Side-chain edits to a minibinder against a BadM/Rrf2 family transcriptional regulator

The site on this bacterial BadM/Rrf2 family regulator posed a problem of mixed chemistry. Arginines and lysines lay among small polar residues and a few hydrophobic ones, spread over helices, a strand and loops, and a binder of 85 residues had to accommodate them together. All structures and binding outcomes described here were computed by structure prediction, and none was measured.

Target sequence: MRLTVYSDYAFRVLIYLGTRQGERATIRGIAECYDISRNHLTKVVHQLGARGYIETVRGKGGGLQLTRDPEGINVGAVLRDTEEGFGLVECMRPEGRGKCRIQGSCRLQGILGEATQAFLAVLDRYTLADLLQNRTALQQLLDGPMGAGGEEGTAGGPARRSTPS

Starting binder: GGPSLESLFDDFMDEFDDFIMADDDDEDRERRKGRIRRRIRRMQRKKREFLREFAKNGNSEEDRELRRIFFDFYREFLILALANS

Backbone model:
Amino acid sequence: MRLTVYSDYAFRVLIYLGTRQGERATIRGIAECYDISRNHLTKVVHQLGARGYIETVRGKGGGLQLTRDPEGINVGAVLRDTEEGFGLVECMRPEGRGKCRIQGSCRLQGILGEATQAFLAVLDRYTLADLLQNRTALQQLLDGPMGAGGEEGTAGGPARRSTPS
Amino acid sequence: GGPSLESLFDDFMDEFDDFIMADDDDEDRERRKGRIRRRIRRMQRKKREFLREFAKNGNSEEDRELRRIFFDFYREFLILALANS
């Protein structure tokens, strides 16, 4: 099972903003921090705004900010809001509807739906606050030069990049 | 080739981000109004340029989605700019 890039980036945006409560950010700044596509991030920010998770504020300390405390942001809810269904097999995707001859009588589709609900039930137990329990470490990685966290040798960490000199 | 829809959208979003992050609180009221008016004019030009390119080359569902997102941010910009002018 693989989440879409929109769900992946949605969680990255929420984590970034959660480590900066009291500070706000721009789409450009977040994209540069994570080294990700600004076009995709803009679509994610638009979606999160439409769902009421974030807002844009102008003026002193302007930028993107969370609309509620991290304890009020449910992980399973965010995933439901950013996924169009999980599309585990062709008949569960919009573009594949009706292409399978046994669709409508297929028990596999029902079983996969049950598995999806079990997956979401696990995520429903967590909030953004749970994702921020290691806030100090997250802040250092997000606020420091690219590669600042590489000294601790975290597995799967981003490739080292030179900092601006 | 001229600028793509994506590059025009990115250019617009750069101006949007710059506007959002601007700190005008300590400025003279007249100077602030002037700066915001110049930003409005720049954003109007970017909107016209985007729409011109969309009329020429915007034919995919992805292009139509980009236009919808563009106008949602443009509307937000205008609301905030007029409230602060």

The starting design, the initial running best, met the target mainly through its first and third helices. Every edit was made in the binder.

Trial 1 combined F19M and D72N. In the first helix, F19 had packed against the target's R58 and hydrogen-bonded to it through the backbone; in the third, D72 had packed against and hydrogen-bonded to the target's H46. The variant was predicted to underperform the running best and was dropped. N72 preserved both interactions, whereas M19 only grazed R58, and binder I69 lost its packing on H46. New contacts elsewhere did not compensate. An aromatic ring may suit the flat guanidinium of arginine better than methionine does, although the edits were not separated.

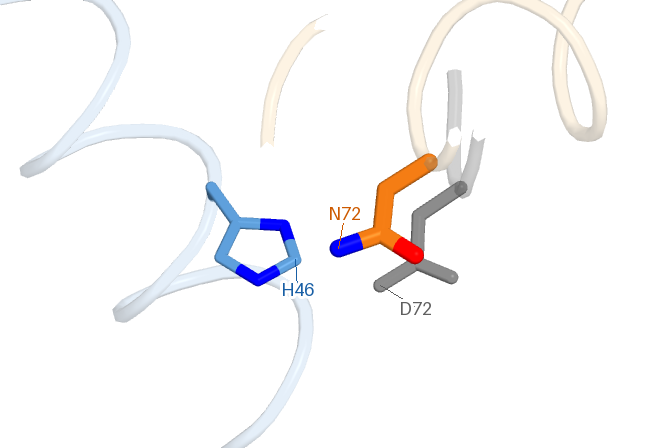
D72N beside target H46, with the old side chain in gray, the new one in orange and target residues in blue. These views use one predicted model apiece and draw its polar contacts as dashes; the discussion ignores those that don't recur across predictions.

Trial 2 paired A22K with E76R. Loop residue A22 had brushed target R58 and G59, and E76, in the third helix, had hydrogen-bonded to target T56. The predicted effect on binding was a reduction, and neither edit was kept. R76 lost that bond and merely skimmed target G49 and A50, while K22 lay loosely near target R24 and R58. The missing bond and the added positive charge facing a basic surface were both plausible causes.

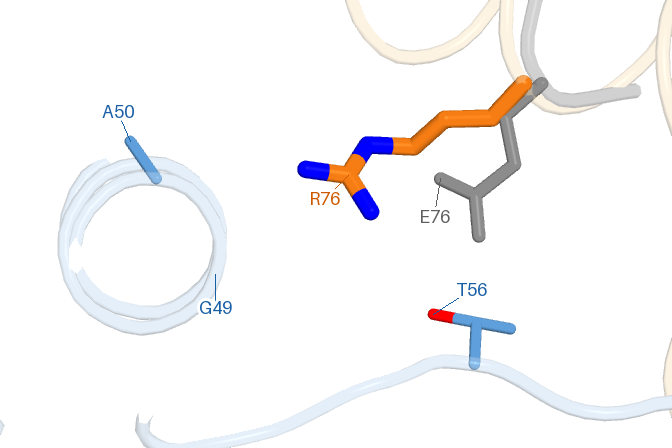
E76R with target G49, A50 and T56.

Trial 3 introduced A22E and L66M. A22 had been at the fringe of target R58, and third-helix L66 at the fringe of target N39. The computed consequence for complex formation was a gain, and this became the running best. E22 formed a salt bridge with R58, while M66 remained peripheral. The new charge pair was the likelier contributor, even though binder R35 now also lay near the like-charged R58.

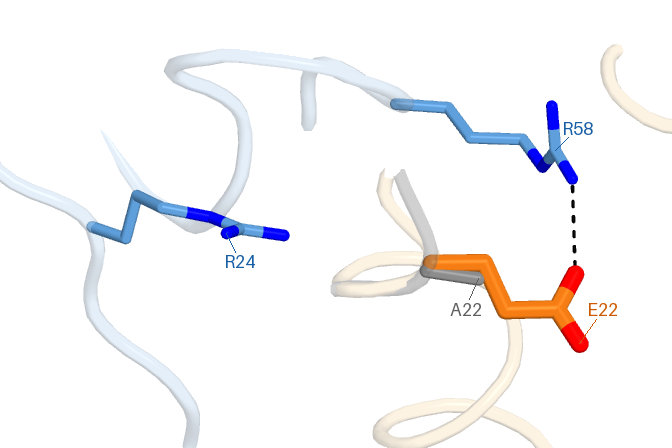
A22E with target R24 and R58.

Trial 4 made D17E and F19R in the first helix. D17 had packed on target T26 and hydrogen-bonded to the backbone of target R28, and F19 had rested on target R58. This variant was predicted to bind the target far worse and was discarded. No reliable bound arrangement emerged, so new contacts could not be assigned. Replacing a ring with a cation beside R58 could have been repulsive, but this trial alone could not apportion blame.

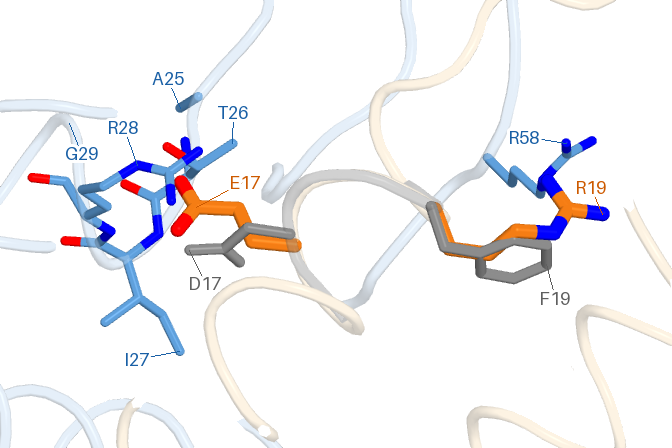
D17E and F19R, laid onto the earlier design's pose, with target T26, I27, R28 and R58.

Trial 5 brought together D10E and L80M. In the running best, first-helix D10 only just reached target R38, and third-helix L80 had no persistent contact. The variant was expected to bind more avidly and became the running best. E10 made a salt bridge with R38 and packed on target N39, M80 lightly touched target T56 and R58, and binder F73 stopped packing on target I27. Glutamate's extra methylene probably brought the charge within range, though M80 may have contributed.

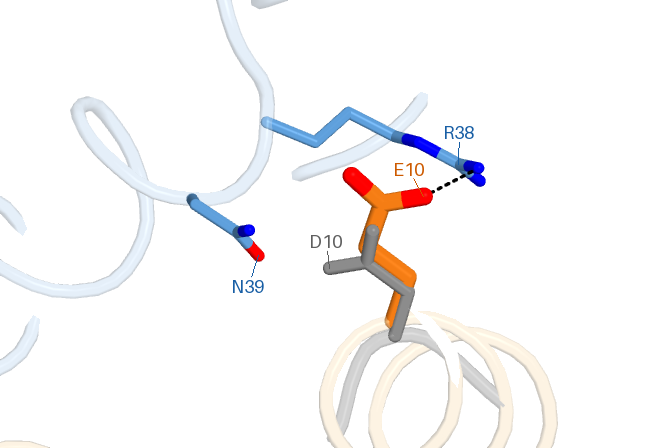
D10E with target R38 and N39.

Trial 6 tested D17N and D25E. D17 had engaged target T26 and the R28 backbone, while loop residue D25 had grazed target K60. Carrying these edits, the binder was predicted to attach less firmly, and they were set aside. E25 remained marginal, but N17 lost both the packing and the hydrogen bond. Because the target's I27 and R28 begin a helix, where exposed backbone NH groups favor an anion, a neutral amide was probably a poorer partner.

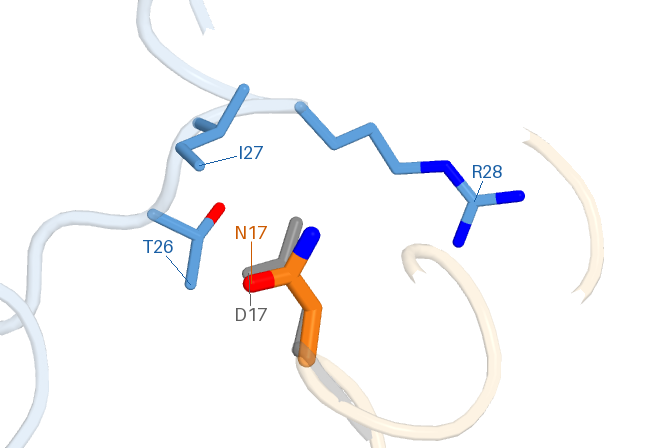
D17N with target T26, I27 and R28.

Trial 7 combined D17Y, at the same contact with target T26 and R28, and F73M, whose third-helix phenylalanine had packed on target T42 and H46. In the model this binder underperformed the running best, which was retained. Y17 packed on target T26 and I27 without the backbone hydrogen bond, M73 made no lasting contact, and binder D18 lost its salt bridge to R28. Packing apparently could not replace the carboxylate, although the missing ring at position 73 could also have explained the decline.

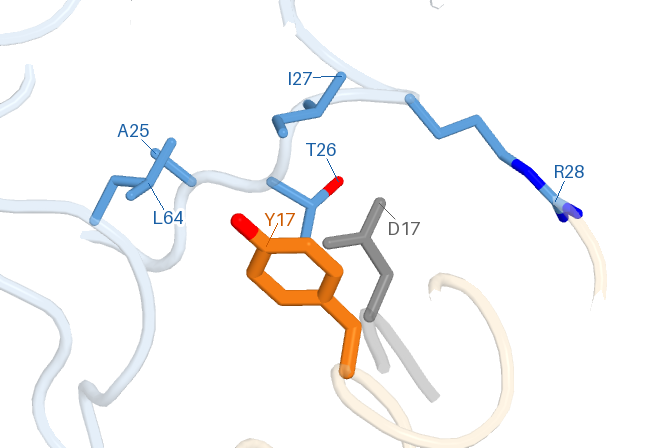
D17Y with target T26, I27 and R28.

Trial 8 paired F9L with D17E. First-helix F9 had packed on target N39 and T42, and D17 still held target T26 and the R28 backbone. The predicted effect, judged against the running best, was an improvement, and both edits were carried forward. L9 kept only the T42 contact, which binder F73 lost. E17 packed on target T26 and I27 and hydrogen-bonded to the backbones of both I27 and R28. The longer acid seemed to cap the target helix more fully, though its effect was not isolated. This also implicated F19R in trial 4, albeit on a different background.

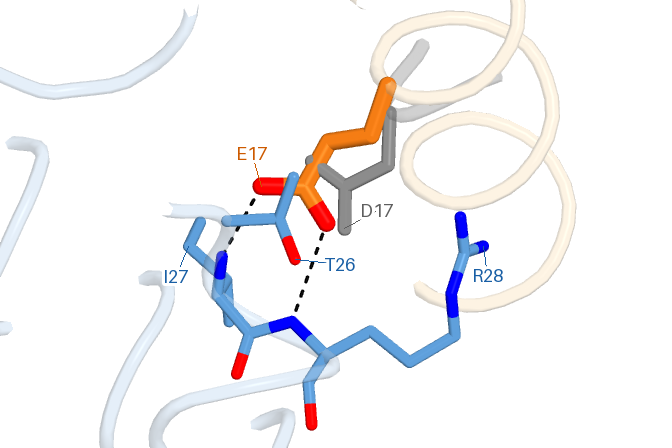
D17E with target T26, I27 and R28.

Trial 9 made I20V and N84S. First-helix I20 had packed on target T56 and R58, with a backbone-to-backbone hydrogen bond to target G59; third-helix N84 had brushed R58. The computed consequence for binding was essentially nil, and the running best stood. V20 retained T56 and G59 but released R58, which gained a hydrogen bond from S84 and packing from binder M80. These changes may have offset one another.

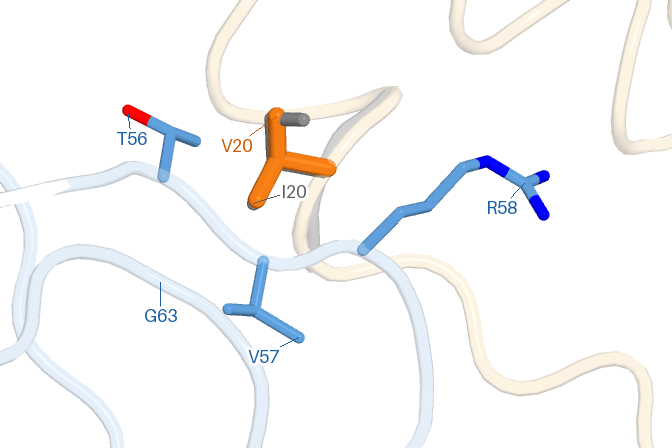
I20V with target T56, V57, R58 and G63.

Trial 10 joined S7E, at a first-helix position without stable contact, to I20V, again shortening the residue on target T56 and R58. The variant was predicted to bind about as well and was not adopted. E7 found no partner, V20 behaved as before, and binder M80 again packed on R58. Valine thus seemed adequate even without S84.

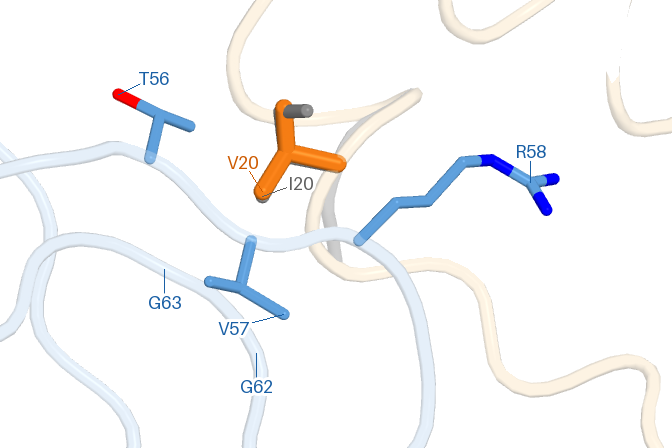
I20V with target T56, R58, G62 and G63.

Trial 11 combined M21L and N84S. First-helix M21 had packed on target R24 and T26, with a backbone hydrogen bond to R24, and N84 had been at the edge of target R58. The variant was expected to bind about as avidly as the running best, which stayed. L21 reproduced methionine's contacts, suggesting that either hydrophobic chain sufficed. S84 again hydrogen-bonded to R58 without evident benefit.

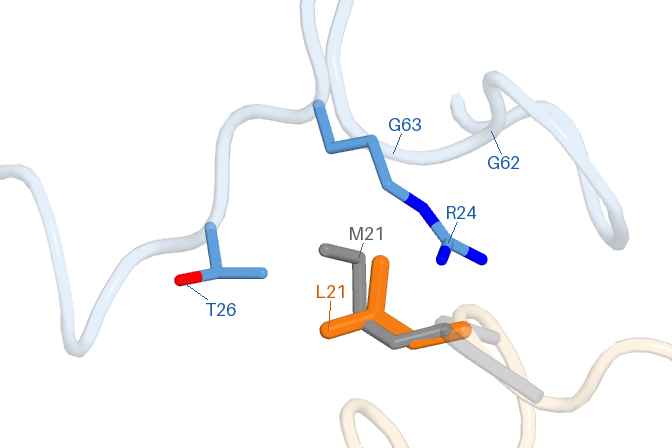
M21L with target R24, T26, G62 and G63.

Trial 12 paired L9A with M21L, changing the residues packed on target T42 and on target R24 and T26, respectively. With these edits the binder was predicted to attach with similar firmness, and neither was kept. L21 again preserved its contacts. A9 no longer reached T42, but binder F73 resumed packing there, perhaps compensating. Binder E10 lost its salt bridge to target R38 at no apparent cost.

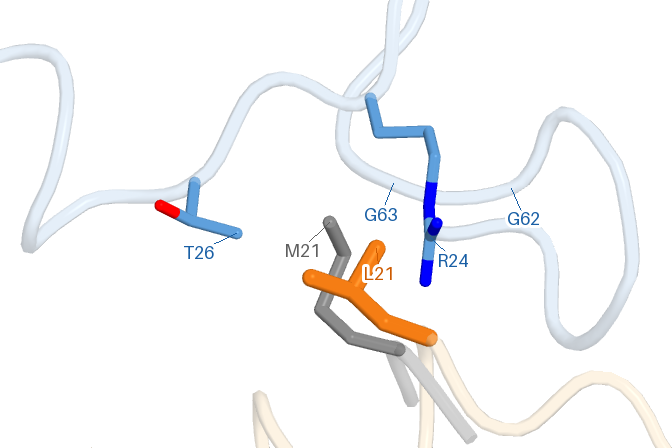
M21L beside target R24 and T26.

Trial 13 introduced L9M and I20V, where L9 had contacted target T42 and I20 had contacted target T56, R58 and G59. The modelled binder roughly matched the running best and did not replace it. M9 scarcely met T42, V20 kept T56 and G59, and the salt bridge from binder E10 was again absent. Neither that bridge nor close packing at position 9 appeared essential.

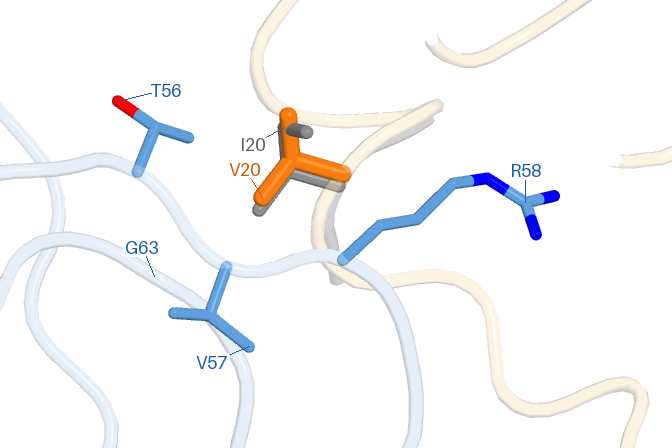
I20V beside target T56 and R58.

Trial 14 tested S7E and M21L. S7 had made no steady interaction, and M21 had lain against target R24 and T26. The predicted effect was neutral, leaving the running best unchanged. L21 maintained those contacts and E7 stayed unengaged, suggesting that extra negative charge did little without a partner.

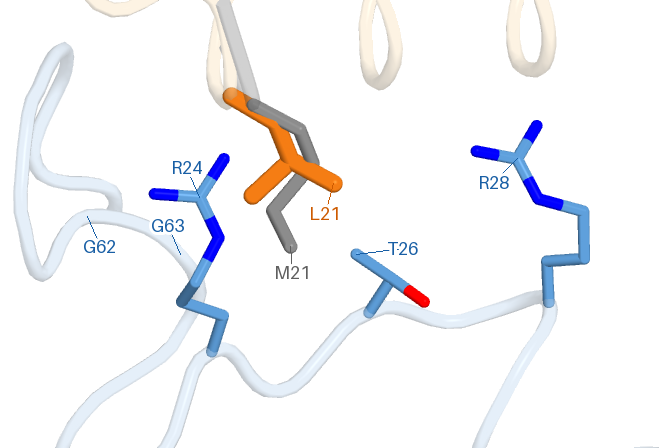
M21L with target R24, T26 and R28.

Trial 15 combined E17K and I36E. E17 had packed on target T26 and I27 and bonded to the I27 and R28 backbones, while I36, in the second helix, had grazed target R58. The computed consequence for complex formation was a large loss, and the edits were rejected. No dependable complex was obtained. Lysine cannot accept hydrogen bonds through its side chain and would be repelled near R28, but a charge replacing I36 might also have disturbed the binder's fold.

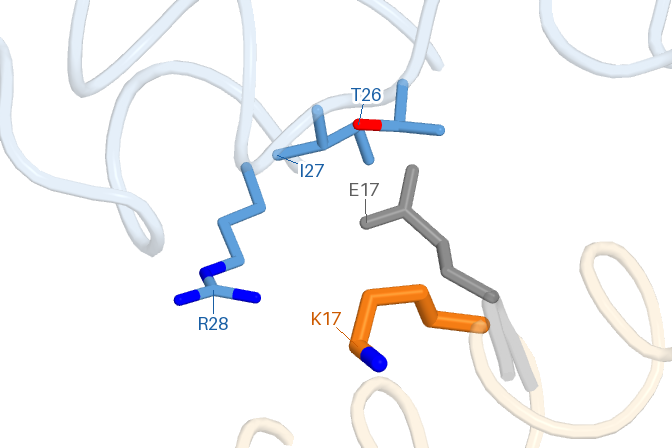
E17K with target T26, I27 and R28.

The best design overall came from trial 8 and carried F9L, D10E, D17E, A22E, L66M and L80M. It was predicted to bind far better than the start, with a confidently modelled interface.

Final binder: GGPSLESLLEDFMDEFEDFIMEDDDDEDRERRKGRIRRRIRRMQRKKREFLREFAKNGNSEEDREMRRIFFDFYREFLIMALANS

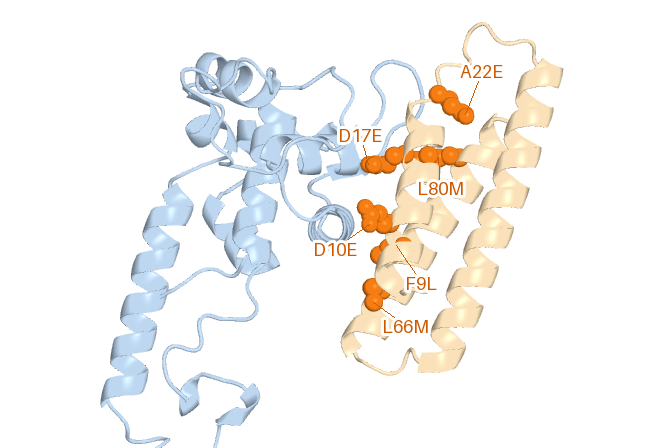
The whole final complex, with the target in pale blue, the binder in pale orange and side chains differing from the start as orange spheres.

The predictions favored a binder that placed acids at specific basic or backbone sites: glutamate at position 17 against the target's I27 and R28 backbone, glutamate at 22 beside target R58 and, less critically, glutamate at 10 near target R38. Binder D14, D18, D24 and E62 supplied further salt bridges but were never varied, nor were the packing residues M13, F16 and I69. Aromatic rings appeared preferable at 19, on target R58, and at 73, on target H46. Medium hydrophobic chains sufficed at 20 and 21, and position 9 tolerated several sizes. With the caveat that all edits came in pairs, the predictions argued against removing the carboxylate at 17, replacing either ring, or introducing positive charge at 17, 19, 22 or 76.